# Editing a minibinder against a hemerythrin-like protein

Our target was a hemerythrin-like domain-containing protein from Bacteroidota.

Target sequence, possibly one domain of the protein: MIATQPLKRVKELQSLSREHHHGLLLCWKIRTGFAKNVSPVRMKRYTDWFYMKYLLPHFELEEEYVFPVLKKDHELIRKALTDHRRLRRLFNQSINIELNLGLIEEELEAHIRFEERVLFPEIQNSATSEQLEKISEIHKEDRFVENVKDIFWE

Starting binder: MEREVVRAVLEALRENPTAHEAAYKLFEYYRYKPGSFDLAISAAELAMTLSLKGIREPDEEALEEFRRIRRRVAR

Predicted starting complex, target first:
Amino acid sequence: MIATQPLKRVKELQSLSREHHHGLLLCWKIRTGFAKNVSPVRMKRYTDWFYMKYLLPHFELEEEYVFPVLKKDHELIRKALTDHRRLRRLFNQSINIELNLGLIEEELEAHIRFEERVLFPEIQNSATSEQLEKISEIHKEDRFVENVKDIFWE
Amino acid sequence: MEREVVRAVLEALRENPTAHEAAYKLFEYYRYKPGSFDLAISAAELAMTLSLKGIREPDEEALEEFRRIRRRVAR
């Protein structure tokens, strides 16, 4: 086994990794809501807000500026794009909300772990300084502002 | 050791205005330690869980929550 290295993130990708952390917390919030028997409708409202406000723009930035570092036909990029298409379908569904939320929390976490442990290391090892600078210019905000309308996990 | 992590989580909760901010700092701290992405996820989640449950001491309840989280993350 190769000795494990810290998941060191180059400065230009750090804001994206912070967004991944907020995605992991969405998954925790959904699990917590299930454990507390919270209405799926309440959880789905929050989930839709998070998707439209943070996650969809995050997917779009990755697809346009981050994934091209490795080329479209790279196997890791094909997997990432497949995951994004699947997640978009899950987030856009409005039927079978309880099952849908369960799939979201499992599949989003798996996807984020794949990006952080496998994809982003390959991207930062392959990226030119110019590509990294472009990503940093385009992604200027890394702040999360919590939606306090319904703190359903509390 | 597990107790050391639980103590660090509780300290982060005391030092930060929200559980989310504590969780974020714990995630950043542990992800840079060797072999620790799973630990970073686990520590951040523990901050949210201990805050939610009002657990403020590194007692057996806190340790059981941490072990449960670690088992989930390790799957």

All the structures and outcomes here came from computer predictions, and none was checked by experiment.

Round 1. Carrying R31L, the binder was predicted to bind no differently from the starting design, our first baseline. In the binder's helix 2, Arg31 had formed a salt bridge with target Glu116 while sitting near the like charge of target Arg9. Leucine gave up both and rested against target Ser17, and some contacts elsewhere fell away. Losing an attraction and a repulsion together may have evened out. The edit was not kept.

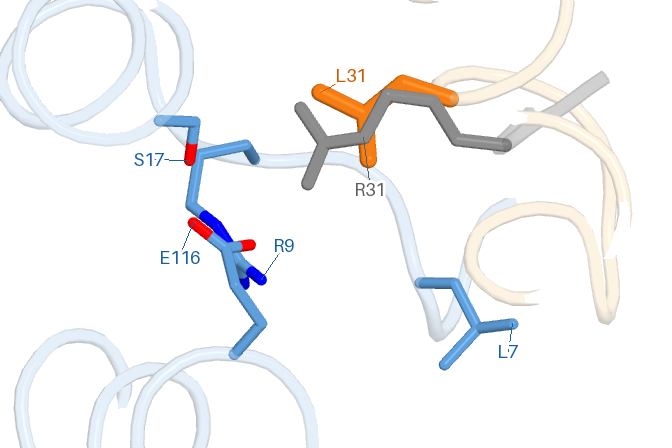
R31L near target Arg9, Ser17 and Glu116, with the old side chain in gray, the new one in orange and target residues in blue. Dashes in these pictures mark polar contacts in a single prediction; the description keeps to bonds found in a majority of the models.

Round 2. Within the binder, the M48F edit sharply decreased predicted affinity. Met48, on helix 3, had lain against target Trp28. Phenylalanine reached both Trp28 and Leu25 of the target, but binder Thr49 lost its hydrogen bond to Trp28. Perhaps a rigid ring fitted poorly where flexible methionine could adapt. Met48 stayed.

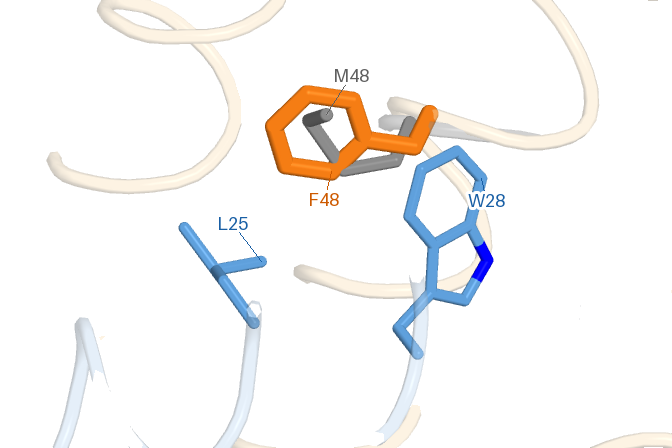
M48F beside target Leu25 and Trp28.

Round 3. When H20Q was introduced into the baseline, modelled binding improved. On helix 2, the binder's His20 had touched target Leu25 and hydrogen-bonded to target Lys29 and Glu146. Glutamine kept both bonds, without the Leu25 contact in this model. Since it found no new partner, a flexible polar side chain may simply have suited those charged neighbours better than a ring. H20Q entered the baseline.

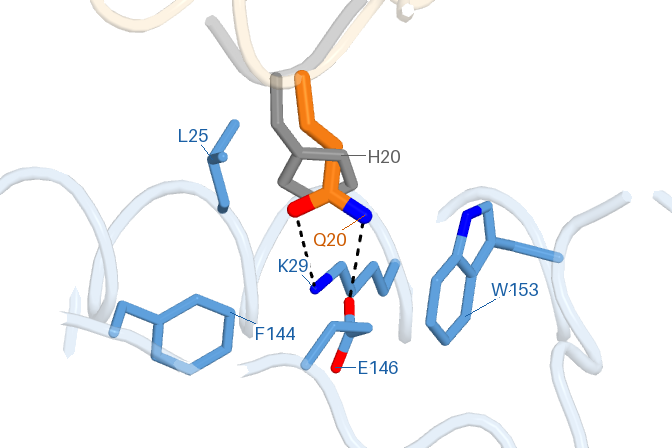
H20Q among target Leu25, Lys29 and Glu146.

Round 4. Computed affinity following R72K turned out lower. At this helix 4 position, both side chains made a salt bridge with target Glu109 and sat near the positive charge of target Arg31, but only arginine packed against that residue. Binder Tyr24, Phe27 and Phe37 also lost contacts, although Val73 gained a backbone hydrogen bond to target Arg117. The charge was conserved, so lost packing seemed the likelier cause. The edit was dropped.

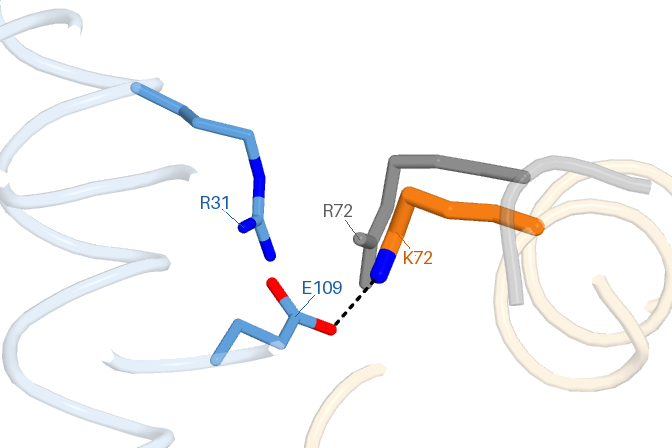
R72K with target Arg31 and Glu109.

Round 5. The T49A variant kept its predicted affinity. Thr49, on the binder's helix 3, had hydrogen-bonded to target Trp28, which alanine only grazed. That bond therefore looked dispensable, suggesting that its loss alone did not explain the large drop in round 2. The baseline retained threonine.

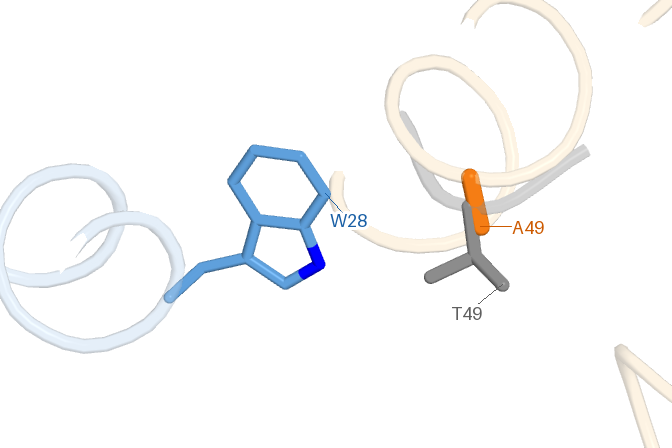
T49A next to target Trp28.

Round 6. Carrying R31F, the design was predicted to be a stronger binder than the baseline. As leucine had, phenylalanine removed both the bridge to target Glu116 and the repulsion from target Arg9, but it spread across target Arg9, Gln14 and Ser17. A broad, uncharged face plausibly suited this patch, though contacts also shifted around binder Tyr24, Phe27, Phe37 and Val73. R31F was carried forward.

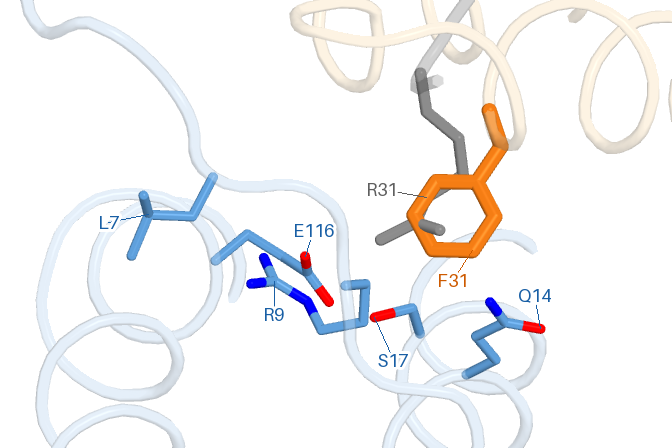
R31F with target Arg9, Gln14, Ser17 and Glu116.

Round 7. The Y24F edit did not appreciably alter the binder's computed affinity. Tyr24, on helix 2, had been leaning on target Arg18 and His22. Phenylalanine held both and added target His21, so the hydroxyl appeared to contribute little. The baseline stayed as it was.

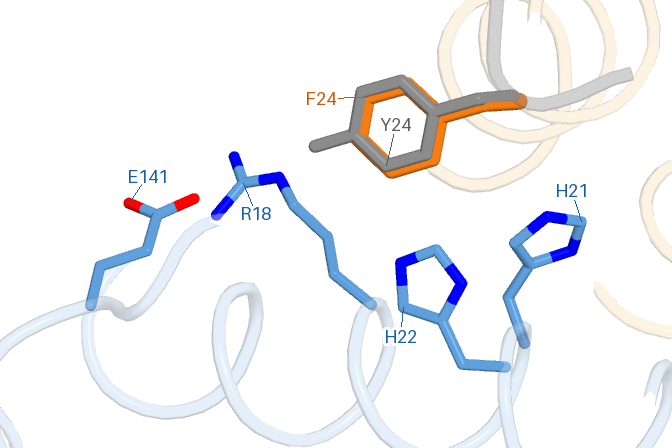
Y24F beside target Arg18, His21 and His22.

Round 8. When A23T and F37K were introduced together, predicted binding declined steeply. The binder's Ala23, on helix 2, had scarcely reached target His21, while its Phe37, on helix 3, had pressed against target Leu24 and Glu116. The variant could not be placed reliably, leaving us no new contacts to read. Replacing a packed ring with a charge may have been costly, or threonine may have crowded its site, but the two effects could not be separated. Neither edit was kept.

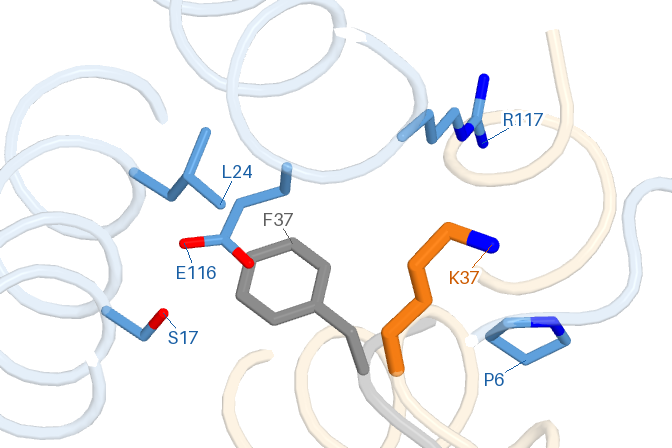
F37K, with the variant laid onto the earlier design's pose, near target Leu24, Glu116 and Arg117.

Round 9. Modelled affinity following F27Y and Y32N, both in helix 2, was essentially unchanged. Binder Phe27 had contacted target Ser17, Arg18 and His21; tyrosine hydrogen-bonded to the Ser17 backbone and lay against target His21 and Leu24. Binder Tyr32 had touched target Gln14 and hydrogen-bonded to Arg18, whereas the shorter asparagine hardly reached the surface. Gains and losses, here and elsewhere, may have cancelled. The pair was set aside.

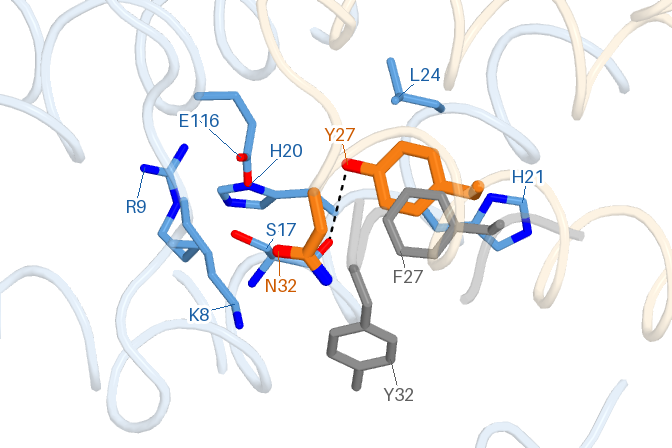
F27Y and Y32N with target Lys8, Arg9, Ser17, His21 and Leu24.

Round 10. The variant with Y24F and I41T gained predicted affinity. Binder Phe24 again added target His21. On helix 3, Thr41 preserved isoleucine's contact with target Leu24 and added a hydrogen bond to target Arg113. Nearby, binder Phe37 picked up target His20 and Ile112, while binder Glu28 left target Arg18. Because Y24F alone had been neutral on this same baseline, the gain pointed to I41T, by itself or together with Phe24. Threonine, with a methyl and a hydroxyl, could serve both a nonpolar and a charged neighbour. Both edits joined the baseline.

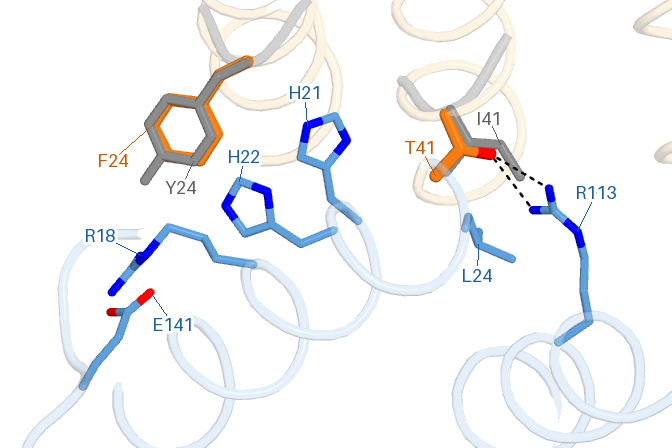
Y24F and I41T with target Arg18, His21, His22, Leu24 and Arg113.

Round 11. Carrying F24N, the binder was expected to bind about as well as the baseline. The ring's packing against target Arg18, His21 and His22 gave way to a hydrogen bond with His21. Binder Glu28 gained a salt bridge to target Arg18, while binder Gln20 lost its hydrogen bonds. The new polar contacts may have made up for the losses. Phe24 remained.

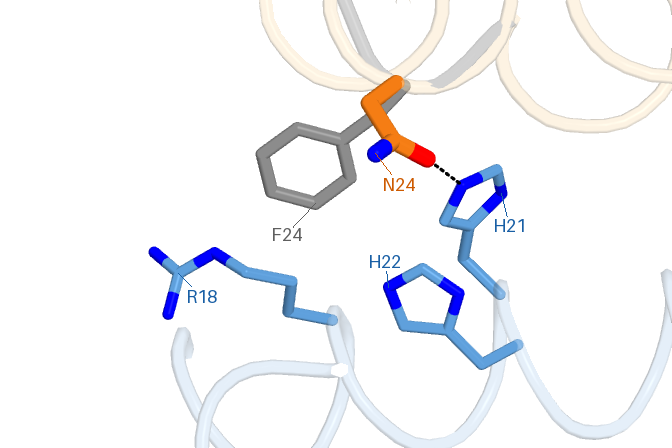
F24N near target Arg18, His21 and His22.

Round 12. Within the binder, Q20K and P34Y together left predicted affinity about the same. Lysine replaced glutamine's hydrogen bonds and its contact with target Leu25, present in this baseline, with packing and a salt bridge at target Glu146. That fitted the idea of a flexible polar residue here. In the loop after helix 2, Pro34 had rested on target Pro6 and Lys8; tyrosine found no lasting partner, and binder Phe31 lost target Gln14. Neither edit was adopted.

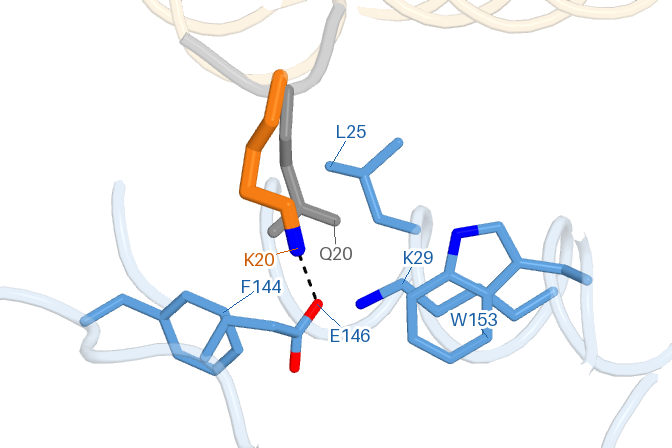
Q20K among target Leu25, Lys29 and Glu146.

Round 13. When G35L was introduced into the baseline, computed binding declined. This loop glycine had only brushed target Pro6 and Leu7, and leucine only brushed Leu7, so the contacts did not explain the result. One possibility was that the turn needed glycine's backbone freedom. Gly35 stayed.

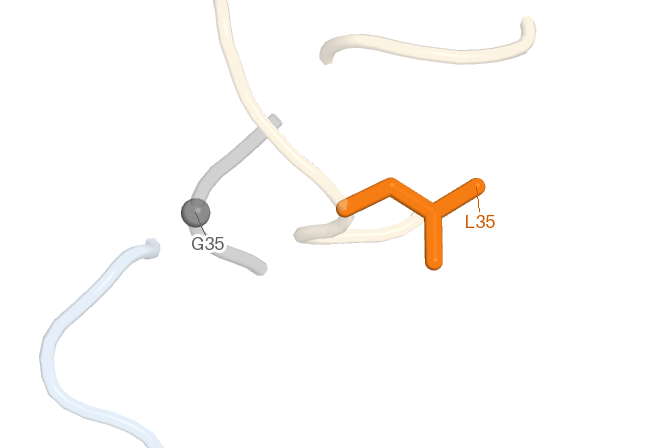
G35L, with the old binder laid onto the new pose.

Round 14. Predicted affinity following R72F turned out much the same. The binder lost its salt bridge to target Glu109, but also shed a positive charge near target Arg31 and Arg113, and the ring settled against target Arg31 and Glu109. Recall that lysine had kept the bridge, lost the packing and fared worse. Together, these rounds suggested that packing mattered more here than positive charge. The baseline kept Arg72.

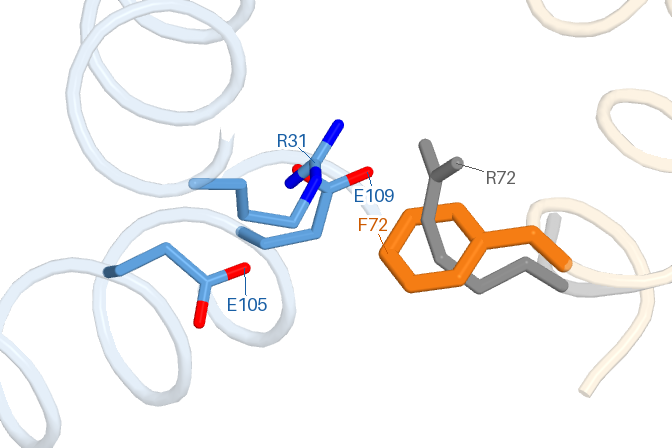
R72F with target Arg31, Glu105 and Glu109.

Round 15. The F31L variant held on to its modelled affinity. Leucine retained target Ser17 but not Arg9 or Gln14, and binder Glu28 regained contact with target Arg18. Leucine had now tied with both arginine and phenylalanine, although phenylalanine had beaten arginine. It may have lain between them, or the different baselines may have mattered; the contacts did not settle this. Phe31 stayed.

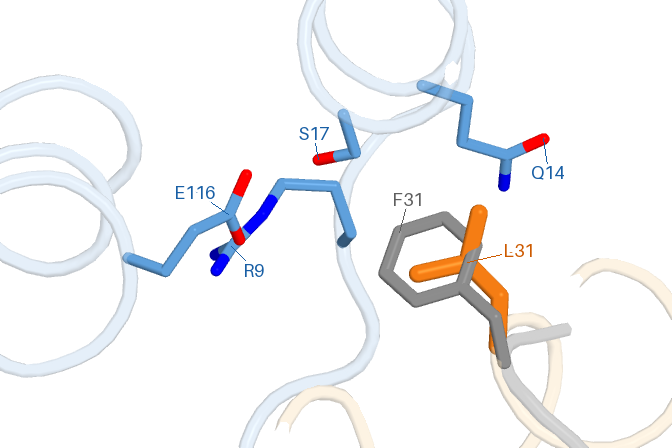
F31L beside target Arg9, Gln14 and Ser17.

Round 16. Carrying P34T and E45M, the binder was predicted to match the baseline. Threonine kept just a trace of proline's contact with the target, at Pro6. On helix 3, methionine lay against target Trp28 as Glu45 had, but could not replace its salt bridge to target Arg31. Binder Phe31 lost target Gln14, while binder Arg72 gained a bridge to target Glu105, possibly compensating. Neither edit was retained.

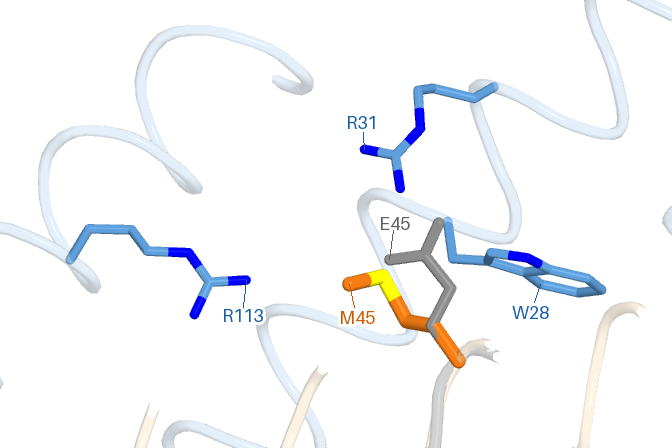
E45M with target Trp28, Arg31 and Arg113.

Round 17. The Y32N and A74W edits made no clear difference to computed affinity. Asparagine again gave up tyrosine's hold on target Gln14 and Arg18. On helix 4, binder Ala74 had only skimmed target Arg117, and tryptophan made no stable contact despite its size. Both positions seemed peripheral, and the baseline stood.

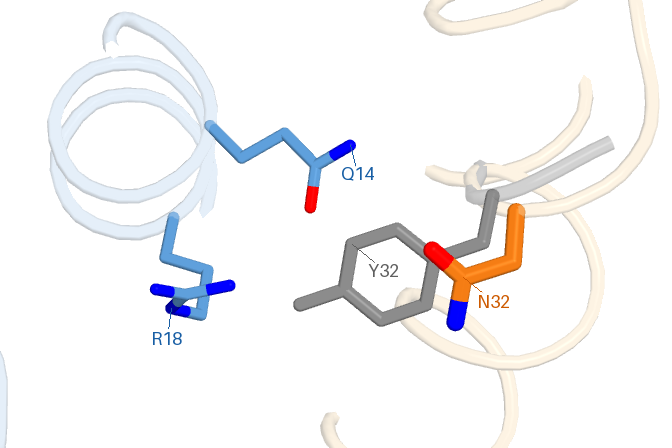
Y32N near target Gln14 and Arg18.

Round 18. When L52I was introduced, predicted binding held steady. Leu52, on the binder's helix 3, had touched target Trp28 and Glu154. Isoleucine kept only Trp28, suggesting that the Glu154 contact added little. Leucine remained.

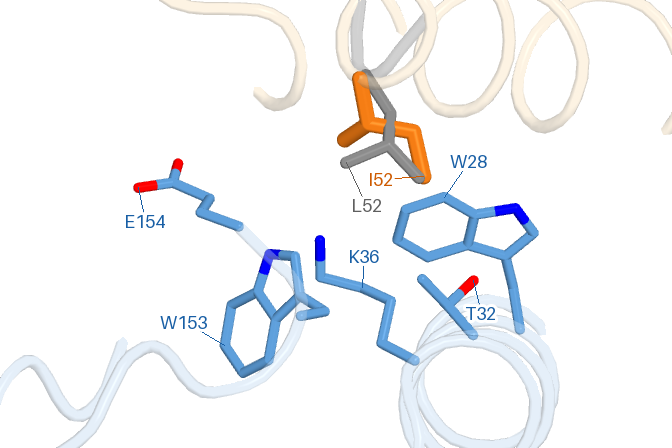
L52I with target Trp28, Thr32 and Glu154.

Round 19. Expected affinity following P34L and R75D was about unchanged. Leucine lost proline's contacts with target Pro6 and Lys8, and binder Phe31 again slipped off target Gln14. At the binder's tail, Arg75 had hardly met target Arg117, and aspartate found no consistent partner. Neither position appeared to bear much load, and neither edit was kept.

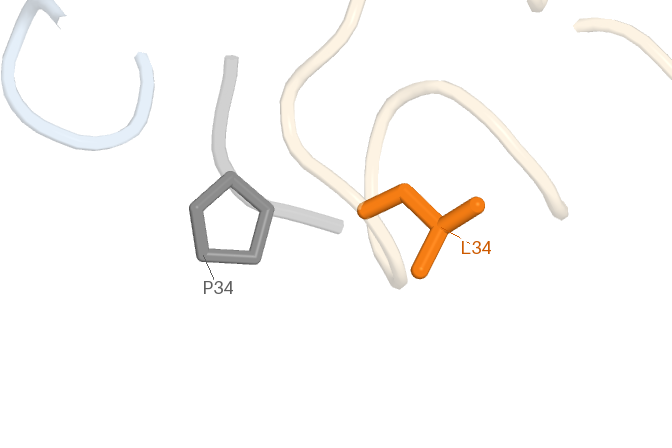
P34L, with the old binder laid onto the new pose.

The best design was therefore the one from round 10, carrying H20Q, Y24F, R31F and I41T. It was predicted to bind far better than the starting design, and its interface was modelled with confidence.

Final binder: MEREVVRAVLEALRENPTAQEAAFKLFEYYFYKPGSFDLATSAAELAMTLSLKGIREPDEEALEEFRRIRRRVAR

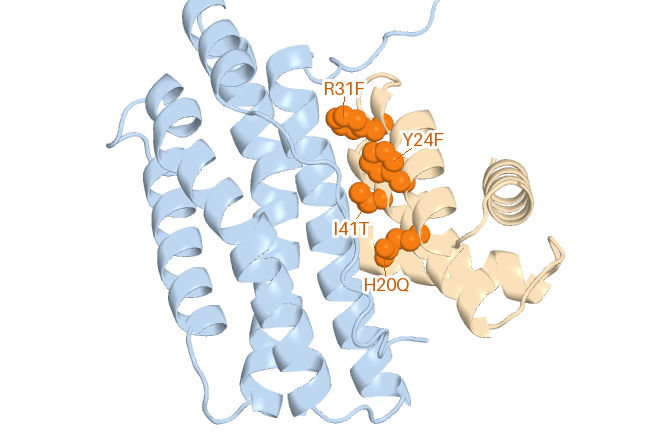
The whole final complex, with the target in pale blue, the binder in pale orange and the side chains that differ from the start as orange spheres.

So what did this target want? Along the binder's helix 2, the predictions favored a flexible polar residue at position 20, facing target Lys29 and Glu146, and a hydrophobic one at 31, with phenylalanine the best supported. Rings at 24 and 27 covered the target around Arg18 and His21, though asparagine also served at 24.

On helix 3, they favored methionine at 48 against target Trp28 and, alongside Phe24, a small hydrogen-bonding residue at 41 between target Leu24 and Arg113. Binder Phe37 packed broadly and Asp38 bridged to target Arg113 and Arg117, although neither was tested alone. Position 72 seemed to need a side chain able to lie against target Arg31. Binder positions 32, 34, 45, 49, 52, 74 and 75 tolerated the replacements tried, many of them in pairs.

The predictions argued against phenylalanine at 48, leucine in place of the loop's Gly35, lysine at 72, and the combination of threonine at 23 with lysine at 37.